Mutating an antibody Fv against a DUF1904 protein

The surface this antibody covered lay across two helices and their neighboring loops on a DUF1904 domain-containing protein from Clostridiaceae. It mixed charged side chains with nonpolar patches and exposed backbone. Nothing was measured in a lab: structures and outcomes alike came from computer prediction.

The target sequence: MLTISLHFPRCSGHERKNRLIKSIVFRVAGRFSLPDQDVRVIFYESEFRSDMEPNLGDFIHIDVVSCPPLVLEEKKALAEILKDEINIFSGTKVDDVSIFIMNSDCESFFE

The starting Fv: VH: QITLKESGPTLVKPTQTLTLTCTVSGFSLTSYNVHWIRQPPGKALEWLGVINARDRKLYNAAFMSRLTITKDNSKNQVVLTMNNMDPVDTATYYCARNGFFSNVFEYWGQGTLVTVSS VL: DIQMTQSPSSLSASVGDRVTITCKASQDIYKYLAWYQQKPGKAPKLLIYDASKRNTGVPDRFSGSGYGTDFTFTISSLQPEDIATYFCQQGARNPFTFGQGTKLEIK

The two are predicted to dock like this:
């Protein structure tokens, strides 16, 4: 199970947000040979952010929780997928992307 | 250097069980998936299944009643077992690894031809 | 399962010709299409991934395009060493599926 929370500033384009979500699901499930339902992606928008100051660049933040744990090489692969998808969504290279990948045991996952 | 090599019998009688071993080098089975793909003579490639880094197995539904994929991370080996072989199962069998951050088959073994006949 | 249909099934062309092969998916696979070259008795070789990106070491005469369900593979100037069978493969959803192949011959 991989849960991926995408945190963006407010942005438009309902269809491109859906495309981003679906593309991440397919690409992550494919890379890790998981069923699609084992990858959950949520797109969040916020107005109140630490980058709200005039002339500051916006940042994009991503939280991932994985059970069972990923090894470092897998975390690197996941980060590259997510950065590539952010760049596609944005139409340009985005330099201020932070990704936090947290490992959990599956005893902590309830559904 | 990343390599994969298929080994096992080249001739199997109908109804027998096929066992093929993929021996890998240059990468860890704890970080990458290994897929089995076959090609009947003159026909399209058919994806059989995959074992992922955490031993999760996904099989093509057309084969899943006869197919088992296992691995031994310490021996760098992935094993395909296919029960109840039939002459239509005559094919070249490949093992393949996914890309670093992609789901394409970047690295392939040389393949092994398995003939099913009496 | 996602069905992949290639056209044509075989093709004959001269050295220097522009060659085009198409691949159609039975459902939306976005950009997640790969093209492989396979020579007789050899394993497939990855040429193009993500519809249009060349794999490392692939000459720039090989190109791909498309999005969604309709994809095109092009060899801009056919060379003698390009005699092979070419396959598309969708990488969007398990089980991964392949086109039936296009056999390319030199006149």
């Amino acid at each position: 199970m991989l849960t991926i929370s995408l945190h963006f500033p407010r942005c438009s384009g309902h269809e491109r947000k859906n495309r981003l979500i679906k593309s991440i699901v397919f690409r992550v499930a494919g890379r890790f040979s998981l069923p699609d339902q084992d990858v959950r992606v949520i797109f969040y928008e916020s107005e109140f952010r630490s980058d709200m100051e005039p002339n500051l660049g916006d940042f994009i933040h991503i939280d991932v929780v994985s059970c069972p744990p990923l090894v470092l090489e897998e975390k690197k692969a996941l980060a590259e997928i997510l950065k590539d998808e952010i760049n596609i969504f944005s139409g340009t290279k985005v330099d201020d992307v932070s990704i936090f990948i947290m490992n959990s045991d599956c005893e902590s996952f309830f559904e | 250097q990343i390599t994969l090599k298929e080994s096992g019998p080249t001739l199997v009688k109908p109804t027998q069980t096929l066992t093929l071993t993929c021996t890998v080098s240059g990468f860890s089975l704890t970080s990458y998936n290994v897929h089995w793909i076959r090609q009947p003579p003159g026909k399209a490639l058919e994806w059989l299944g995959v074992i992922n880094a955490r031993d999760r197995k996904l099989y093509n539904a057309a084969f899943m009643s006869r197919l088992t994929i296992t691995k031994d991370n310490s021996k760098n080996q992935v094993v395909l077992t296919m029960n109840n072989m039939d002459p239509v199962d005559t094919a070249t069998y490949y093992c393949a690894r996914n890309g670093f951050f992609s789901n394409v088959f970047e690295y392939w073994g040389q393949g092994t031809l398995v003939t099913v006949s009496s | 399962d996602i069905q992949m249909t290639q056209s044509p099934s075989s093709l004959s062309a001269s050295v220097g010709d522009r060659v085009t092969i198409t691949c159609k998916a039975s459902q939306d696979i976005y950009k997640y299409l790969a093209w492989y070259q396979q020579k007789p008795g050899k394993a497939p070789k990855l040429l193009i991934y993500d519809a249009s990106k060349r794999n490392t070491g692939v000459p720039d005469r090989f190109s791909g395009s498309g999005y969604g369900t309709d994809f095109t593979f092009t060899i801009s100037s056919l060379q003698p060493e390009d005699i092979a069978t070419y396959f598309c493969q969708q990488g969007a959803r398990n089980p991964f599926t392949f086109g039936q192949g296009t056999k390319l011959e030199i006149k």

Numbering is sequential along each chain, not by an antibody scheme. The VH loops gathered around target Arg31, hydrogen bonding to its backbone, and reached both the loop from Ser33 to Pro35 and the helix face from Glu73 to Ile81. VL covered target Phe26 and Arg27. Each design was compared with the best so far, called the reference, and its mutations were kept only if it did better.

The first design was VH Gly99Glu, in CDR-H3, where the glycine only grazed target Arg31. Modeling suggested that the binder lost much of its affinity. No reliable bound structure emerged, so the reason is an inference: the loop may have needed glycine's small size or unusual backbone freedom.

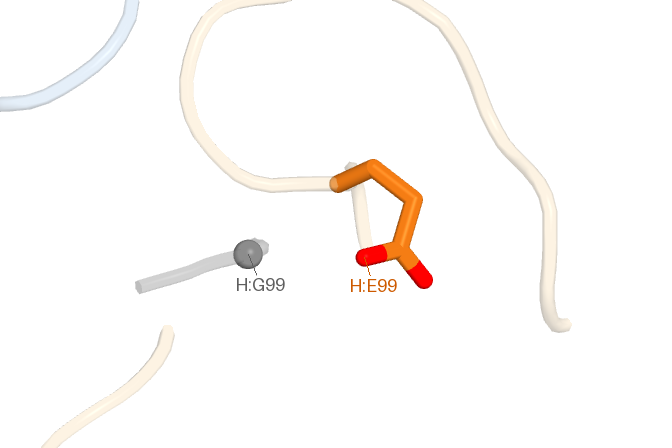
VH Gly99Glu, with the old residue in gray and the new in orange; target residues, blue in these close-ups, are too distant to appear here. These views use one predicted model apiece and draw its polar contacts as dashes; the description keeps to bonds found in a majority of the models.

The next design paired VH Gly99Gln with VL Arg93Leu. The arginine, in CDR-L3, lay against target Phe26 and formed a salt bridge with Asp36. The predicted call was that binding was sharply down, and the Fv could not be placed with confidence. Leucine cannot make that salt bridge, but replacing the glycine could also explain the drop.

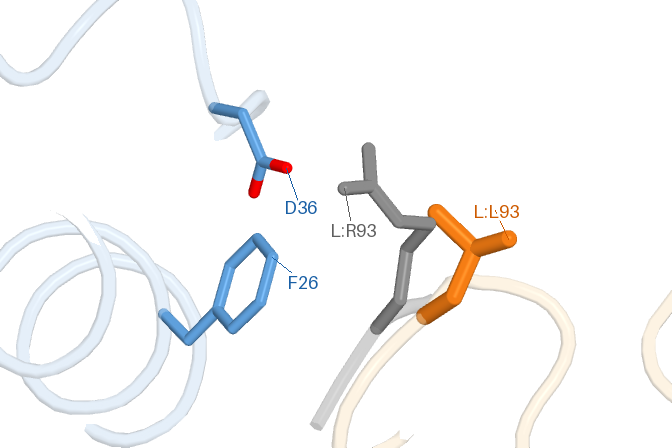
VL Arg93Leu laid onto the reference pose, with target Phe26 and Asp36.

VL Asp50Pro changed a CDR-L2 residue that just brushed target Arg27. The computed verdict was strongly detrimental, with no trustworthy pose. Proline may have distorted the loop, or the lost negative charge may have mattered beside target Arg27, which already had the positive VL Lys31 nearby.

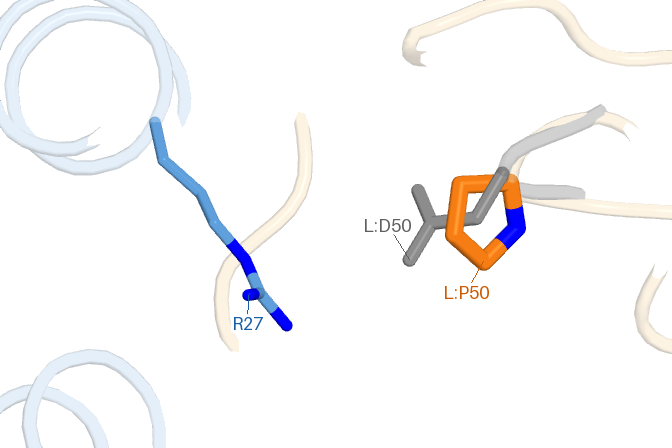
VL Asp50Pro laid onto the reference pose, with target Arg27.

VL Ala92Glu and VL Arg93Met came together. The alanine lightly touched target Phe26, while the arginine engaged both Phe26 and Asp36. The prediction read as a probable large loss in affinity, and left the new contacts uncertain. A carboxylate is a poor partner for an aromatic face, and methionine cannot form a salt bridge, so either could have been responsible.

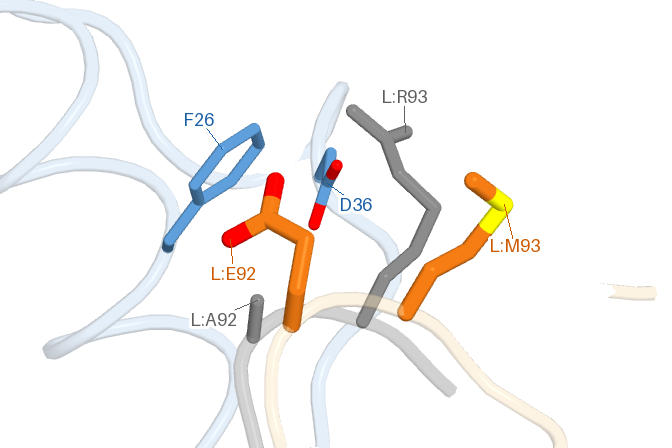
VL Ala92Glu and Arg93Met overlaid on the reference pose, with target Phe26 and Asp36.

Another design combined VH Arg56Ile with VH Asn98Ser. The arginine, in CDR-H2, rested on target Pro35 and paired with Asp38, and the asparagine grazed target Arg31. In this variant, predicted recognition of the target was far poorer, with no dependable complex. Losing arginine's reach and polar tip was one plausible cause, and a disturbed CDR-H3 was another.

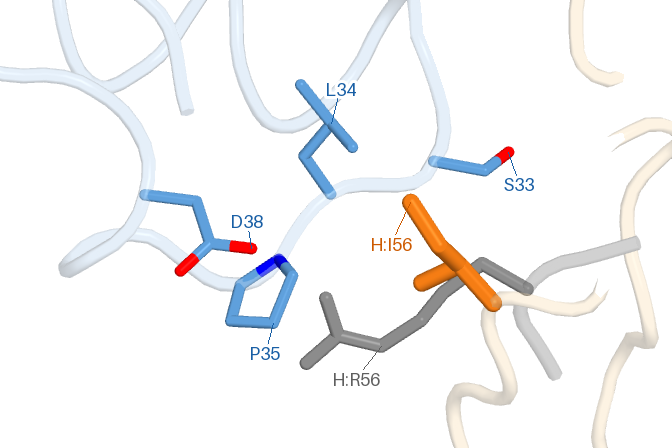
VH Arg56Ile, with target Ser33, Leu34, Pro35 and Asp38.

VH Ser102Thr added a methyl group to a CDR-H3 residue in marginal contact with target Arg31. Modeling suggested that the binder gained a great deal of affinity, and this design became the reference. Threonine touched Arg31 just as faintly, so the contacts did not explain the gain. Its branched side chain may have steadied the loop.

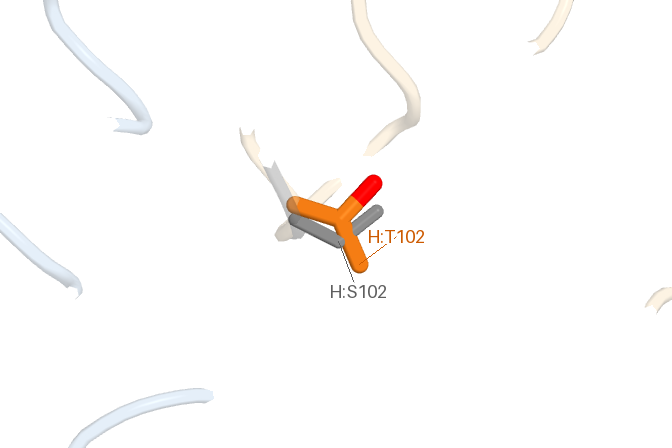
VH Ser102Thr, with no target residue close enough to draw.

VH Phe101Ala removed a ring that lay against target Ala77, Glu80 and Ile81. The call was that predicted binding was up, and the mutation joined VH Thr102 in the reference. Alanine still met Ala77 and Glu80 but no longer reached Ile81, while neighboring VH Phe100 gained contact with target Glu80. The smaller residue probably let its neighbor settle against the helix.

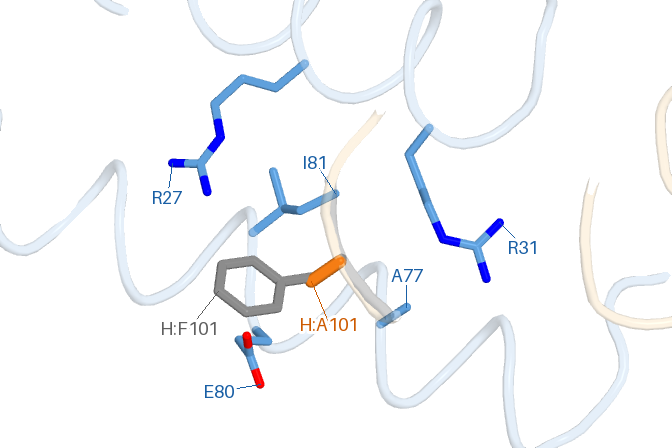
VH Phe101Ala, with target Arg27, Arg31, Ala77, Glu80 and Ile81.

VH Phe100Asp replaced that neighbor, whose ring spanned target Glu73, Lys76, Ala77 and Glu80 and whose backbone hydrogen bonded to Arg31. The variant was predicted to be severely detrimental. The backbone bond survived, but the packing vanished, and VH Tyr32 lost its hold on target Glu73. Aspartate likely covered too little of the helix while bringing a negative charge near two glutamates.

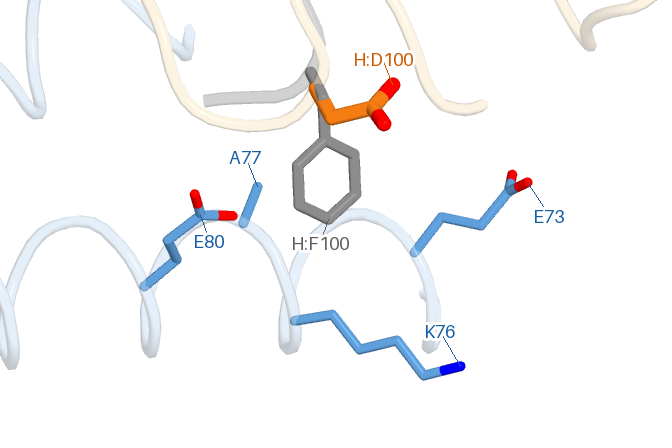
VH Phe100Asp, with target Glu73, Lys76, Ala77 and Glu80.

VH Ala101Tyr put a ring where alanine met target Ala77 and Glu80. My read of the model was a probable loss in affinity. Tyrosine reached target Ile81, as phenylalanine had, and VH Phe100 lost its contact with target Glu80. Both rings thus seemed to gain their extra contact at the expense of a more useful fit next door.

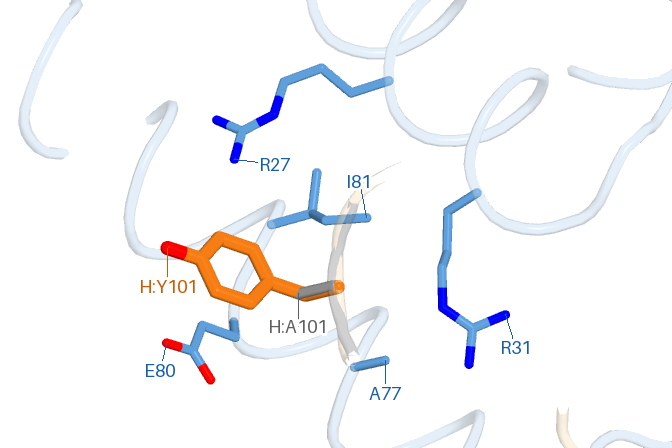
VH Ala101Tyr, with target Arg27, Arg31, Ala77, Glu80 and Ile81.

VH Leu58Lys came with VH Gly99Gln. The leucine lay across target Ser33, Leu34 and Pro35, and the glycine skimmed target Arg31. Modeled recognition was much poorer, and no clear pose emerged. Because every earlier replacement of the glycine had also fared badly, this said little about the lysine.

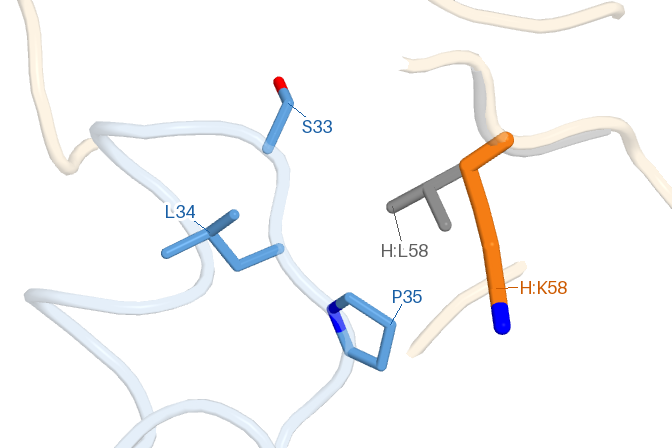
VH Leu58Lys laid onto the reference pose, with target Ser33, Leu34 and Pro35.

VH Tyr32Trp and VH Asn103Phe enlarged two residues at once. The tyrosine, in CDR-H1, sat against target Arg31 and Glu73 and hydrogen bonded to the latter, while the asparagine rested on target Gly30. Modeling suggested a steep loss of affinity and gave no reliable structure. Either larger ring might have crowded the middle of the interface, and tryptophan also lacks tyrosine's hydroxyl.

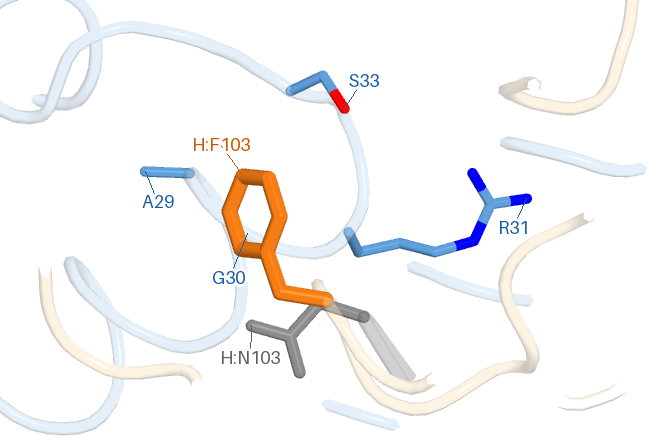
VH Asn103Phe overlaid on the reference pose, with target Ala29, Gly30, Arg31 and Ser33.

VH Gly99Gln was then made alone, at the glycine beside target Arg31. The computed call put binding far down, with the pose unresolved. This mutation could therefore have accounted for both earlier losses that included it. Since neutral glutamine fared badly just as glutamate had, size or backbone shape was a likelier problem than charge.

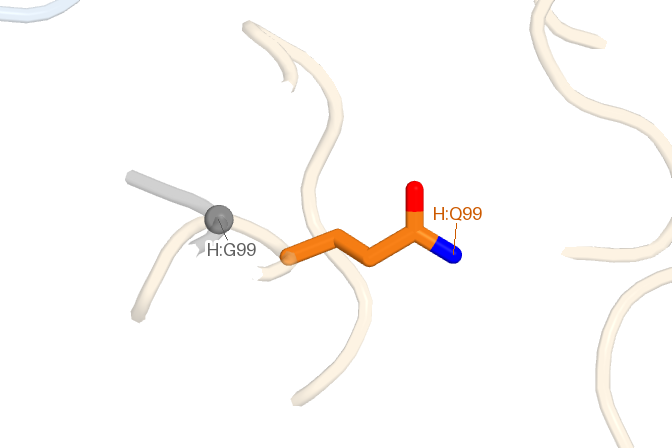
VH Gly99Gln, with no target residue near enough to show.

VH Asn52Met changed a CDR-H2 residue that hydrogen bonded to the backbone of target Phe32. The model's verdict was heavily detrimental, and it could not place the Fv reliably. Exposed backbone favors a polar partner at the proper distance, and methionine presumably could not stand in for the short amide.

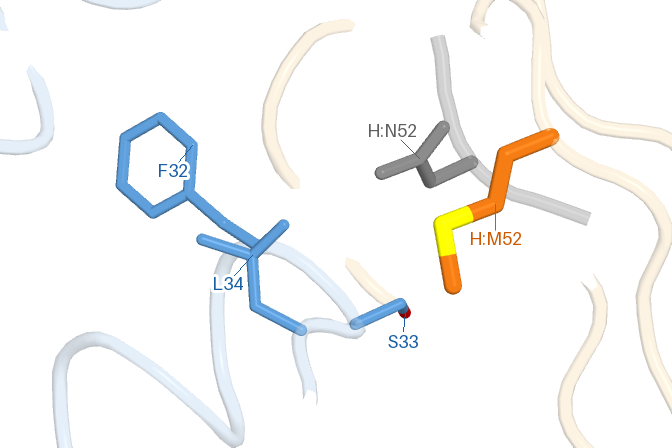
VH Asn52Met, with target Phe32, Ser33 and Leu34.

VH Leu58Glu was paired with VL Ala92Ile. The leucine covered target Ser33 through Pro35, and the alanine only just reached target Phe26. The prediction read as a probable gain in affinity, and both mutations entered the reference. Isoleucine packed against Phe26, while glutamate kept only a faint touch on Ser33.

The surrounding contacts shifted too. VH Asn52 and VH Arg56 gained hydrogen bonds to the backbone of target Ser33, and the arginine picked up target Leu34 while giving up its salt bridge to Asp38. VH Asn33 lost contact with target Ser33. Better nonpolar packing, a closer grip on the loop backbone, or both may have helped, but neither mutation was tested alone.

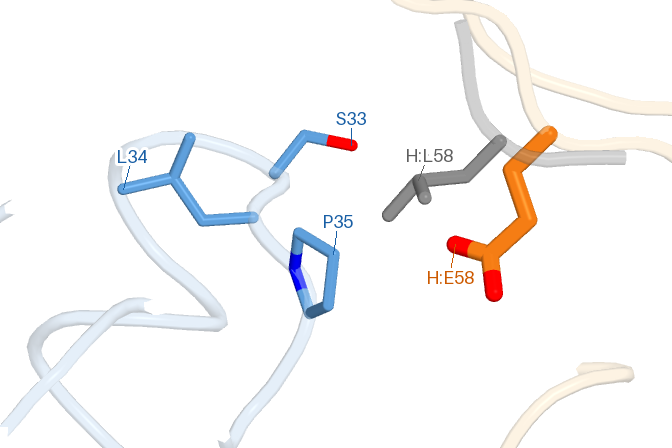
VH Leu58Glu, with target Ser33, Leu34 and Pro35.

The next design carried VH Val50Thr and VH Ala101Met. The valine now only brushed target Ser33, and the alanine sat against target Ala77 and Glu80. Recognition was predicted to be far poorer, with no dependable pose. Methionine may have crowded the helix, in keeping with alanine's advantage over the rings, though the threonine could have contributed.

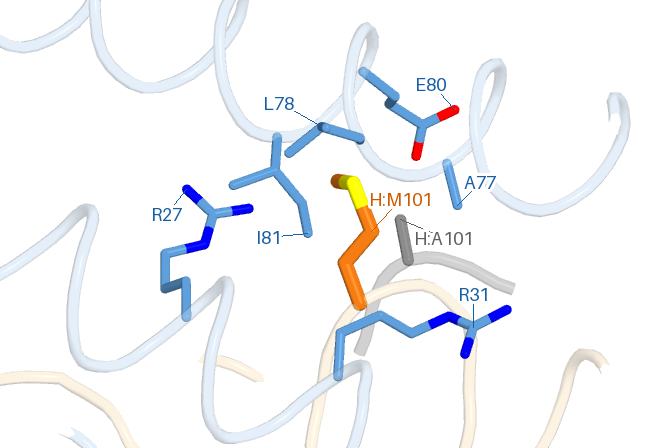
VH Ala101Met laid onto the reference pose, with target Arg27, Arg31, Ala77, Leu78, Glu80 and Ile81.

VH Gly99Thr and VH Ala101Asp changed the glycine near target Arg31 and the alanine on target Ala77 and Glu80. Modeling suggested that much of the affinity was lost, and the contacts could not be trusted. Threonine may have strained the loop, and aspartate may have been repelled by Glu80, but the effects could not be separated.

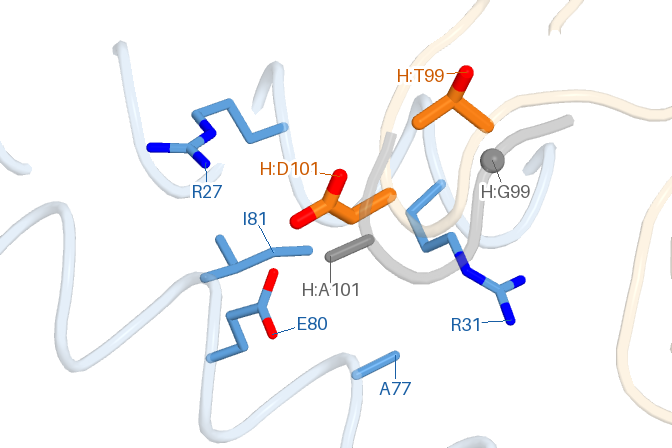
VH Gly99Thr and Ala101Asp overlaid on the reference pose, with target Arg27, Arg31, Ala77, Glu80 and Ile81.

VH Asn98Tyr altered a CDR-H3 residue that made only glancing contact with target Arg31. The call was a sharp fall in predicted binding, without a reliable complex. So slight a contact did not explain the result, though there may have been no room for a ring.

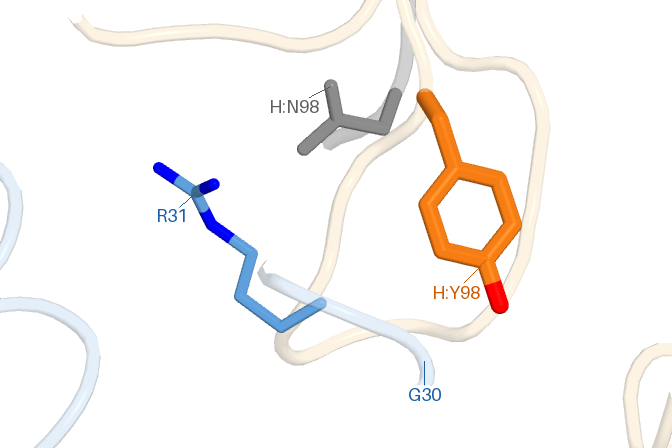
VH Asn98Tyr laid onto the reference pose, with target Gly30 and Arg31.

VH Tyr32Arg replaced the tyrosine that lay against target Arg31 and Glu73 and hydrogen bonded to the glutamate. The computed verdict was strongly detrimental, and the pose was uncertain. Arginine might in principle pair with Glu73, but losing the ring and placing a positive charge beside Arg31 probably outweighed any benefit.

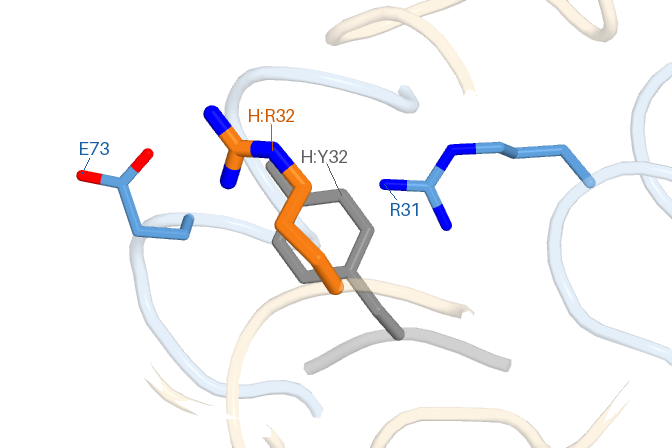
VH Tyr32Arg, with target Arg31 and Glu73.

The best design overall carried VH Leu58Glu, VH Phe101Ala, VH Ser102Thr and VL Ala92Ile. It was predicted to bind far better than the start, with a confidently modeled interface.

Its sequence: VH: QITLKESGPTLVKPTQTLTLTCTVSGFSLTSYNVHWIRQPPGKALEWLGVINARDRKEYNAAFMSRLTITKDNSKNQVVLTMNNMDPVDTATYYCARNGFATNVFEYWGQGTLVTVSS VL: DIQMTQSPSSLSASVGDRVTITCKASQDIYKYLAWYQQKPGKAPKLLIYDASKRNTGVPDRFSGSGYGTDFTFTISSLQPEDIATYFCQQGIRNPFTFGQGTKLEIK

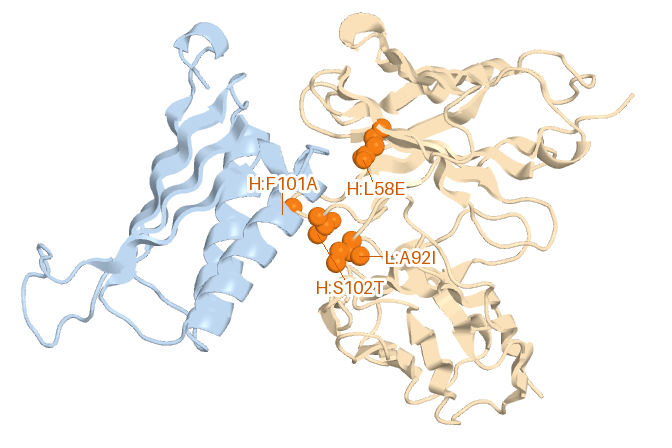
The whole final complex, with the target in pale blue, the binder in pale orange and side chains that differ from the start as orange spheres.

Against this target, the predictions favored a binder that gripped the backbone from Arg31 to Ser33, here through VH Ser31, Asn33, Asn52, Arg56 and the main chain of VH Phe100. They also favored two well-placed rings: VH Phe100 along the target helix from Glu73 to Glu80, and VH Tyr32 against target Arg31 and Glu73. The rest of CDR-H3 did best with compact residues, namely VH Asn98, Gly99, Ala101 and Thr102, even where they hardly touched the target.

In the best model, VL Tyr30, Tyr32 and Ile92 supplied nonpolar surface around target Phe26, while VL Lys31 and Lys53 paired with target Glu85 and Asp84, respectively. VL Ile92 and VH Glu58 were supported only as a pair.

The predictions argued against adding a side chain at VH 99, putting rings at VH 98 or 101, introducing charge at VH 32 or 100, trading the amide at VH 52 for a nonpolar chain, or placing proline at VL 50. Above all, they favored keeping the backbone hydrogen bonds and leaving the central rings room to settle.